Scientist: The target is flavodoxin from Natranaerobius trueperi, and the binder is a 63-residue minibinder.

Target sequence: MNLIITREGGNKVKSSEILVVYYSLEGNTELISTMLRDKLNCDLLKIEPQKKERKGTLSKYIWGGKQVFLKEEPELKPYTLNPEDYQFLFIGTPVWAGSYTPPIRTFLKKHAIKEKEIALFCCQKGHSVSTLDSLETLLSKDNNNVLHKGDFYEPNSKYLYDVRKQVETYIRNVITKTTIKNFSY

Starting binder: RRRRRRRRRRRRELERLLRRVERQLRRARRRARSGGGSSRSVRRRIARLTFVIILLAIELSSI

A model of the two together, with the target as the first chain:
């Protein structure tokens, strides 16, 4: 089944069991997601709402003011990757008013994400902290195991080298938390 | 100099962990064959151990 377990294939193995899924409005989450994909050599799924954002002024009113509802479930543009086919999901979202975003809500309701290993990440501009806890609570209801949660502050405003180091640290933390759990007998 | 030493230490740590996880996966797969092997708990453990091996292999290849 998963041939990547062999030591001979390890250094050139595609991570066919890993998917990075994200929504991004301003490119911050996309930057982190792209770096994860490159480091993990895995599949990448960008989700987008079917209805595009409105023009700047009207869009700010609708998105800025109405995004506090956060319970909206917009239709998504079609995609072909099925998250149910993967053992591990990295799920990334911007932080809007301290919460995750409606496109991510639709995605999570659209798919039977159950019994998966999950790592979460978000990009924020000063609204920490409970966003990923809310996602963890939601995902845990379906027996998913959320191994790690990572918070990236405005990565687009930083030197790319520093962002890459943060992503490397995030990946190491995922590995560490996974291995600690497996050795805790 | 200091970075080179840290990379060698990191590589040895990851290799040790990989061997431990591979043993646990082999043990879990034997348990799955010998009896109540299709339980959700056993399948989840096999999936988790497989995932750890994938991530460790990726990290090792990047060092």

What is the site like?

Colleague: It spans helices, strands and loops, mixing hydrophobic and charged side chains. Every structure and binding effect here comes from computation, not experiment.

Scientist: The starting binder has no reliable pose, so no contacts can be assigned. What does F51N, in its second helix, do?

Colleague: Predicted binding is weaker. The mutant also lacks a reliable pose, so contacts cannot explain why. The start remains the working design.

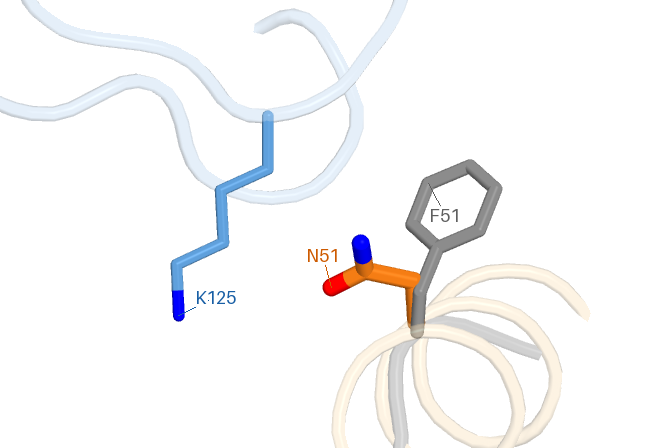
F51N near target K125, with the old binder overlaid on the new pose; old side chains are gray, new ones orange and target residues blue. The close-ups each come from a single predicted structure, whose polar contacts are dashed; the text goes by what most predictions agree on, which may be fewer bonds.

Scientist: What about R44H+L56M+A57H, all in the second helix?

Colleague: Predicted binding is about the same. The binder's placement stays uncertain, and the mutations are dropped.

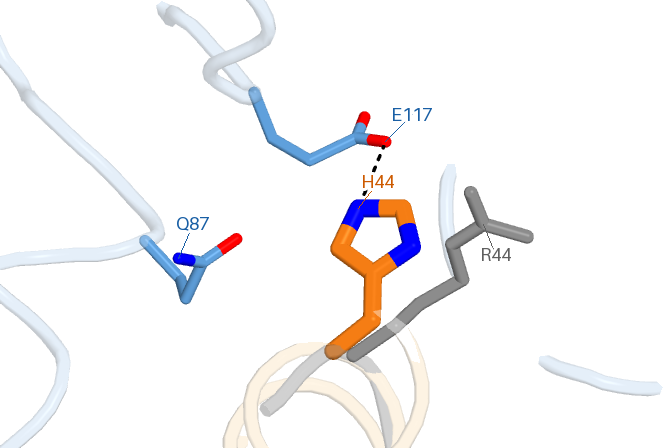
R44H near target Q87 and E117, with the old binder overlaid on the new pose.

Scientist: And V21I+R45Y+L56N, spanning both helices?

Colleague: The set is predicted to be harmless, but it settles no pose and is not kept.

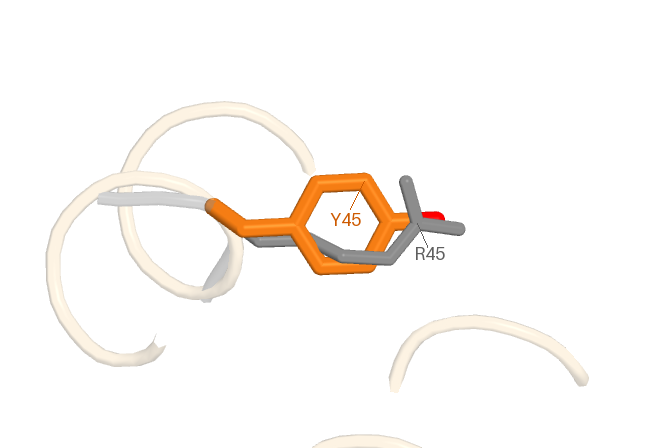
R45Y, with the old binder overlaid on the new pose and no target residue close enough to draw.

Scientist: How does V21M+A47H+I58L fare?

Colleague: The prediction hardly moves. There are still no dependable contacts, and the working design stands.

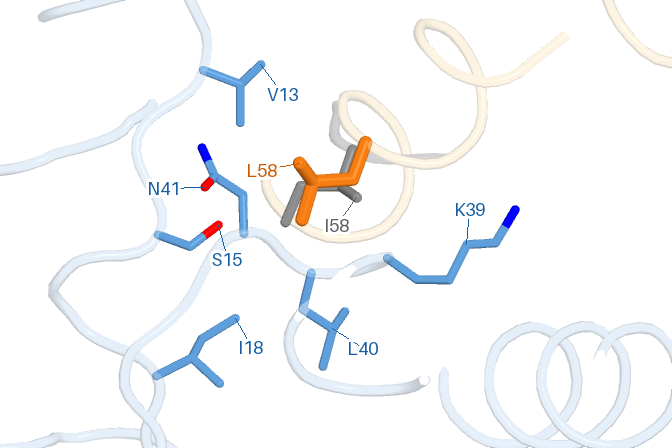
I58L near target V13, I18, K39 and L40.

Scientist: R20I+E22Q+I54F removes two charges from the first helix and adds a ring to the second. What happens?

Colleague: Predicted binding is far stronger, and this becomes the working design. A defined pose appears, with F54 against target V13 and I18, I20 against target F183, and Q22 just grazing target I5. Hydrophobic contacts from both helices may anchor the binder, though no single mutation can take the credit.

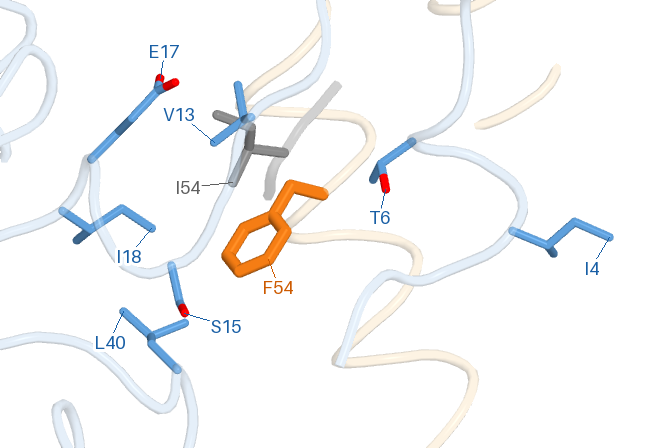
I54F near target V13, S15, I18 and L40.

Scientist: Binder I58 now rests on target K39 and L40. Binder E59 forms a salt bridge to target K39, touches I171 and lies near the like-charged E168. What does I58A+E59Y do?

Colleague: The modelled interface deteriorates sharply, and the pose shifts. A58 retains only target L40, while Y59 hydrogen-bonds to target R172 and touches I175. These contacts probably cannot repay the lost bulk and salt bridge.

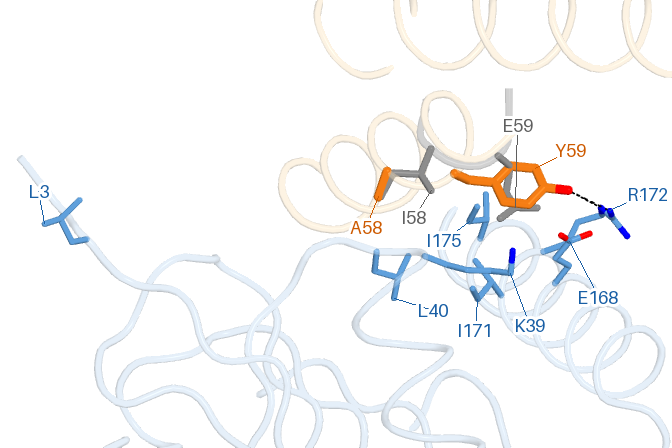
I58A+E59Y near target K39, L40, R172 and I175.

Scientist: Binder F51 sits among target V13, I18, F88, F90 and L147. What about F51W?

Colleague: It is predicted to be very harmful, leaving no reliable pose. Tryptophan is still aromatic, but may be too large for this hydrophobic pocket, formed mostly by strands.

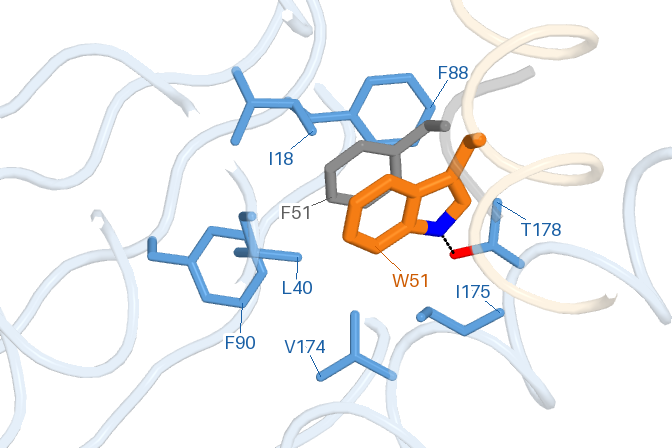
F51W near target I18, F88, F90 and V174.

Scientist: Binder R29 hydrogen-bonds to the backbone of target E8, and binder I58 contacts target K39 and L40. How does R29L+I58R fare?

Colleague: Predicted binding is much weaker, and the placement becomes uncertain. Leucine cannot make that hydrogen bond, and arginine would bring positive charge beside target K39. Either could contribute.

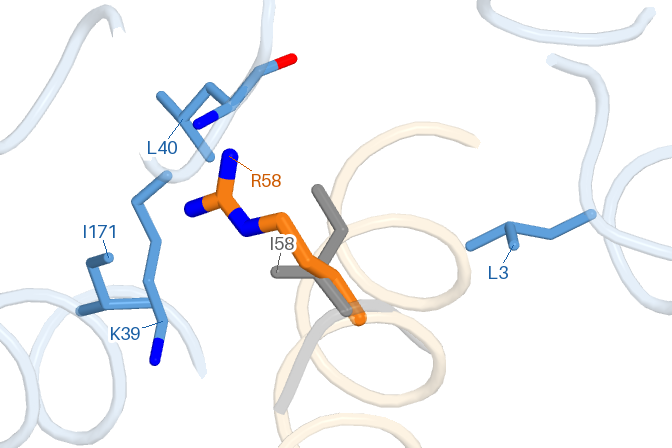
I58R overlaid on the earlier pose, near target K39, L40 and I171.

Scientist: Binder T50, in the second helix, only brushes target N11 and V13. What does T50L do?

Colleague: The modelled interface improves, and T50L joins the working design. L50 settles against target N11, although binder L18 loses target I5. The longer side chain probably reaches this loop better, and leucine also generally suits helices better than threonine.

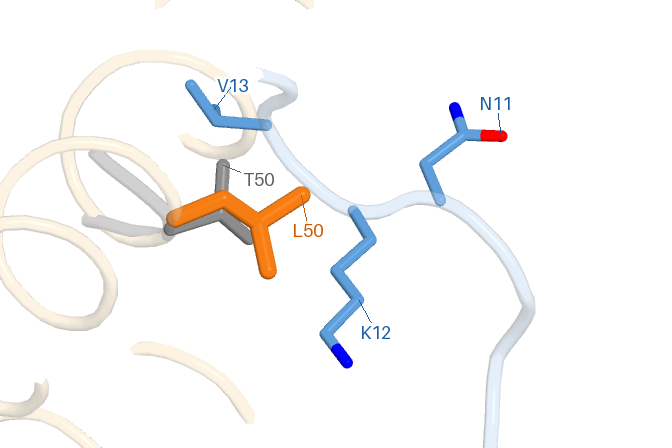
T50L beside target N11, K12 and V13.

Scientist: Binder F54 now touches target V13, S15 and I18, with binder I58 still on target K39 and L40. And F54Y+I58D?

Colleague: The pair is predicted to be very harmful, with no dependable pose. Burying a hydroxyl or a carboxylate against hydrophobic residues is probably costly, even with target K39 nearby, but the two effects cannot be separated.

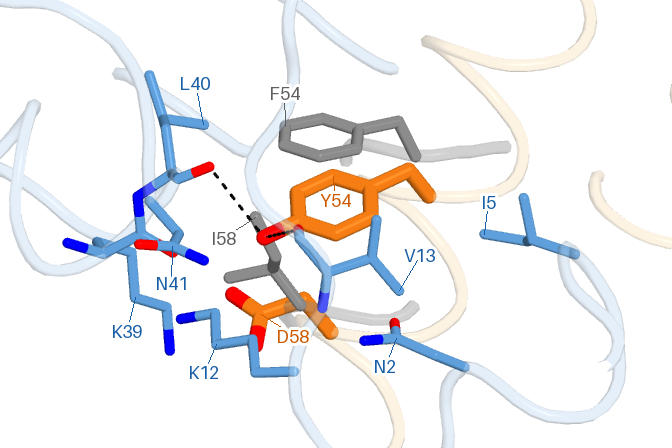
F54Y+I58D near target K12, V13, K39 and L40.

Scientist: In the binder's first helix, R10 lies against target R172, another positive charge. In the second, L49 touches target N182. What comes of R10D+L49A?

Colleague: Predicted binding is stronger, and both enter the working design. D10 forms a salt bridge with target R172. Binder A49, V21 and R45 meet target F183, and binder L17 gains target T179, while R45 gives up contacts with target N182. Turning repulsion into attraction is a plausible reason, but alanine may also allow closer packing around F183.

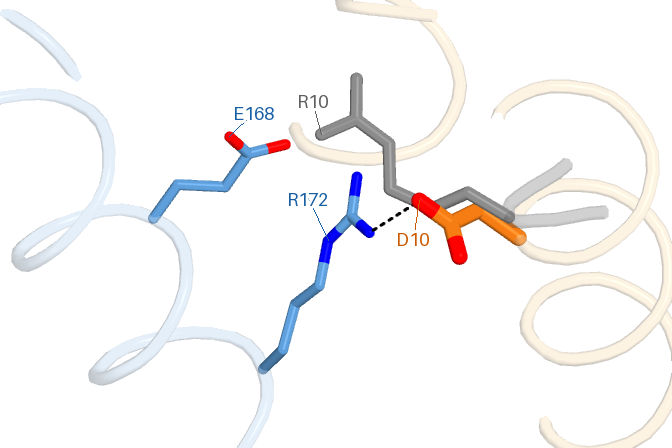
R10D beside target E168 and R172.

Scientist: S38, in the binder's loop, has no consistent contact with the target. What about S38N?

Colleague: It is predicted to be harmless and is not retained. Asparagine finds no lasting partner either, which probably explains the indifference.

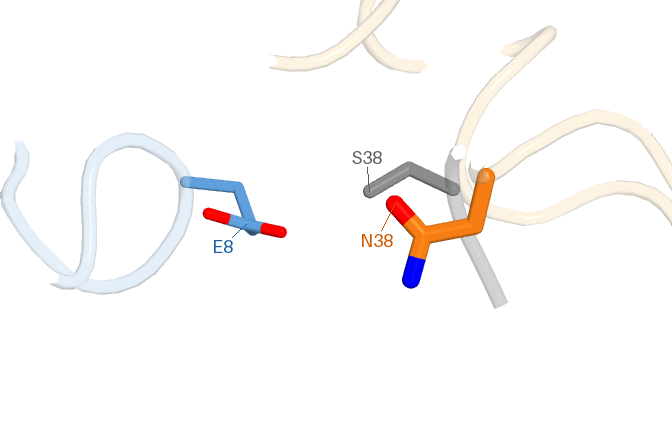
S38N near target E8.

Scientist: Binder R29 now hydrogen-bonds to the backbone of target N11. Binder A47 grazes target V13 and F88, while binder A57 has no regular partner. What does R29Q+A47N+A57N do?

Colleague: Predicted binding stays about level, so the working design stands. Q29 loses the hydrogen bond, N47 rests on target F88, and N57 remains free. The loss and gain may cancel, or both may be minor.

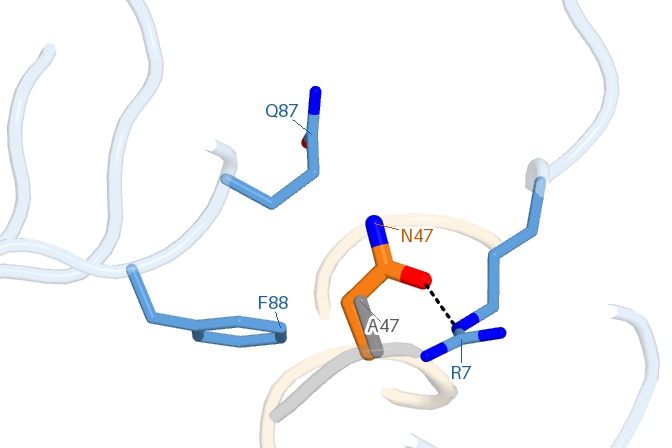
A47N near target R7, Q87 and F88.

Scientist: Binder L17 and L56 touch target T179 and I175, respectively, and binder A47 has those same light contacts. How does L17Q+A47G+L56F fare?

Colleague: The modelled interface deteriorates greatly. Q17 only skims target I175 and T176, while G47 and F56 keep their predecessors' partners. Despite a new hydrogen bond from binder Q24, binder V21 and R45 lose target F183, and binder R48 loses target L147. A polar glutamine, a helix-loosening glycine or a bulkier ring could each disturb the fit.

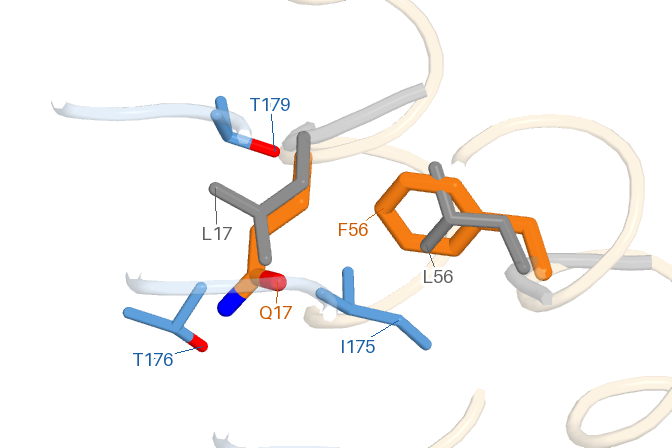
L17Q+L56F near target I175, T176 and T179.

Scientist: Binder L55 nestles against I171, V174 and I175 on a target helix, while binder R31 and A57 have no stable contacts. And R31I+L55F+A57K?

Colleague: Predicted binding is far weaker, without a trustworthy pose. Crowding by F55 is a reasonable suspect, since only that position starts in steady contact, but this mutant does not isolate it.

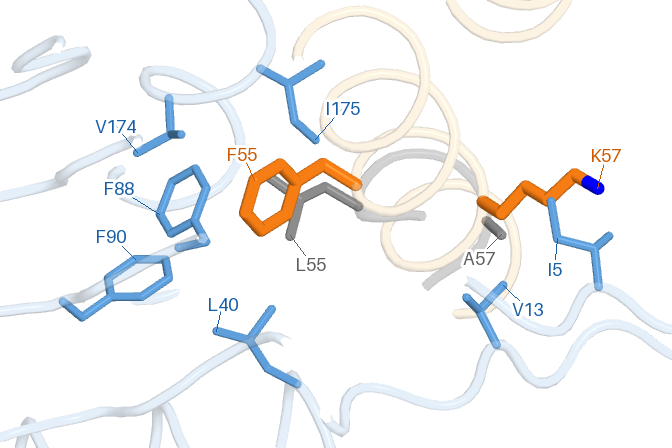
L55F+A57K near target L40, F90, V174 and I175.

Scientist: Binder I20 leans on target F183, and binder F51 occupies the pocket by target F88 and F90. What happens with I20M+F51E?

Colleague: Together they are predicted to be very harmful, and the pose becomes unreliable. Charge in that pocket is the likelier cause, consistent with asparagine and tryptophan also faring worse than phenylalanine, although M20 may contribute.

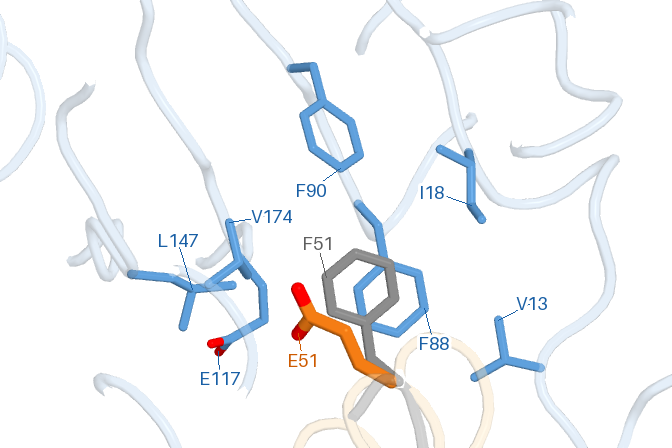
F51E overlaid on the earlier pose, near target I18, F88, F90 and L147.

Scientist: Binder D10 pairs with target R172, and binder R29 bonds to target N11's backbone. Binder R44 touches target E115, forms a salt bridge with E117 and hydrogen-bonds to the K116 and N143 backbones. What does D10E+R29Q+R44Q do?

Colleague: Predicted binding is essentially unchanged, and the mutant is not kept. E10 preserves the salt bridge but nears the negative target E168, and Q29 just brushes target G10. Q44 retains target E115 and N143 while losing K116 and E117. New contacts elsewhere, including binder L14 on target R172, may compensate.

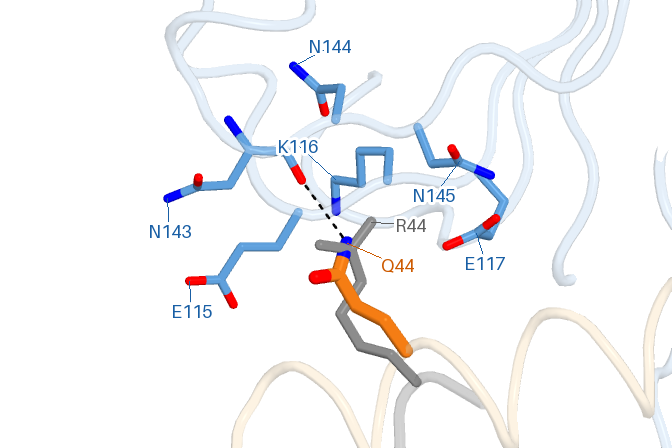
R44Q near target E115, K116, E117 and N143.

Scientist: Which design is best overall?

Colleague: The one carrying R10D+R20I+E22Q+L49A+T50L+I54F. Its interface is confidently modelled, and its predicted binding is far stronger than the starting binder's.

Final binder: RRRRRRRRRDRRELERLLRIVQRQLRRARRRARSGGGSSRSVRRRIARALFVIFLLAIELSSI

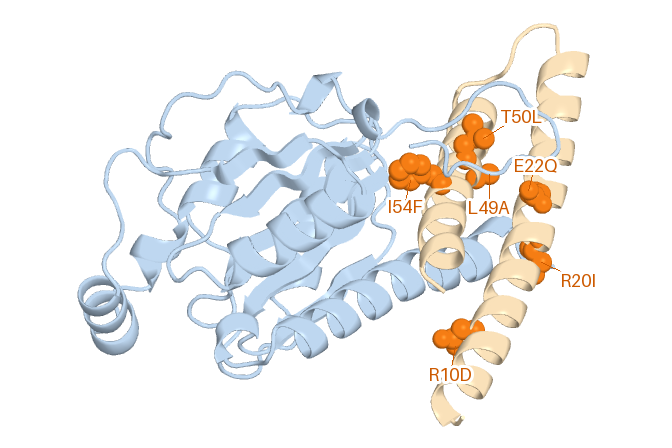
The final complex, with the target pale blue, the binder pale orange and side chains that differ from the start as orange spheres.

Scientist: So what does this target want from a binder?

Colleague: The predictions favor a closely fitted hydrophobic face on the binder's second helix. F51 fills the pocket around target F88 and F90, F54 covers target V13 and I18, L55 meets the target helix at V174, and I58 lies on target K39 and L40. Leucine is favored over threonine at binder position 50, beside target N11. Of these positions, only 50 and 51 have evidence from single mutations.

Around that core, the favored design places nonpolar I20, V21 and a small A49 against target F183, and L17 against target T179. Its acidic D10 and E59 face target R172, with E59 also pairing with K39, while its arginines meet target E115 and E117. Binder positions 29, 38 and 44 appear to tolerate neutral polar replacements.

The predictions argue against polarity or extra bulk at binder position 51. More tentatively, because those mutations come in groups, they disfavor shrinking or charging I58, enlarging L55, adding a hydroxyl to F54, removing E59's charge or making L17 polar.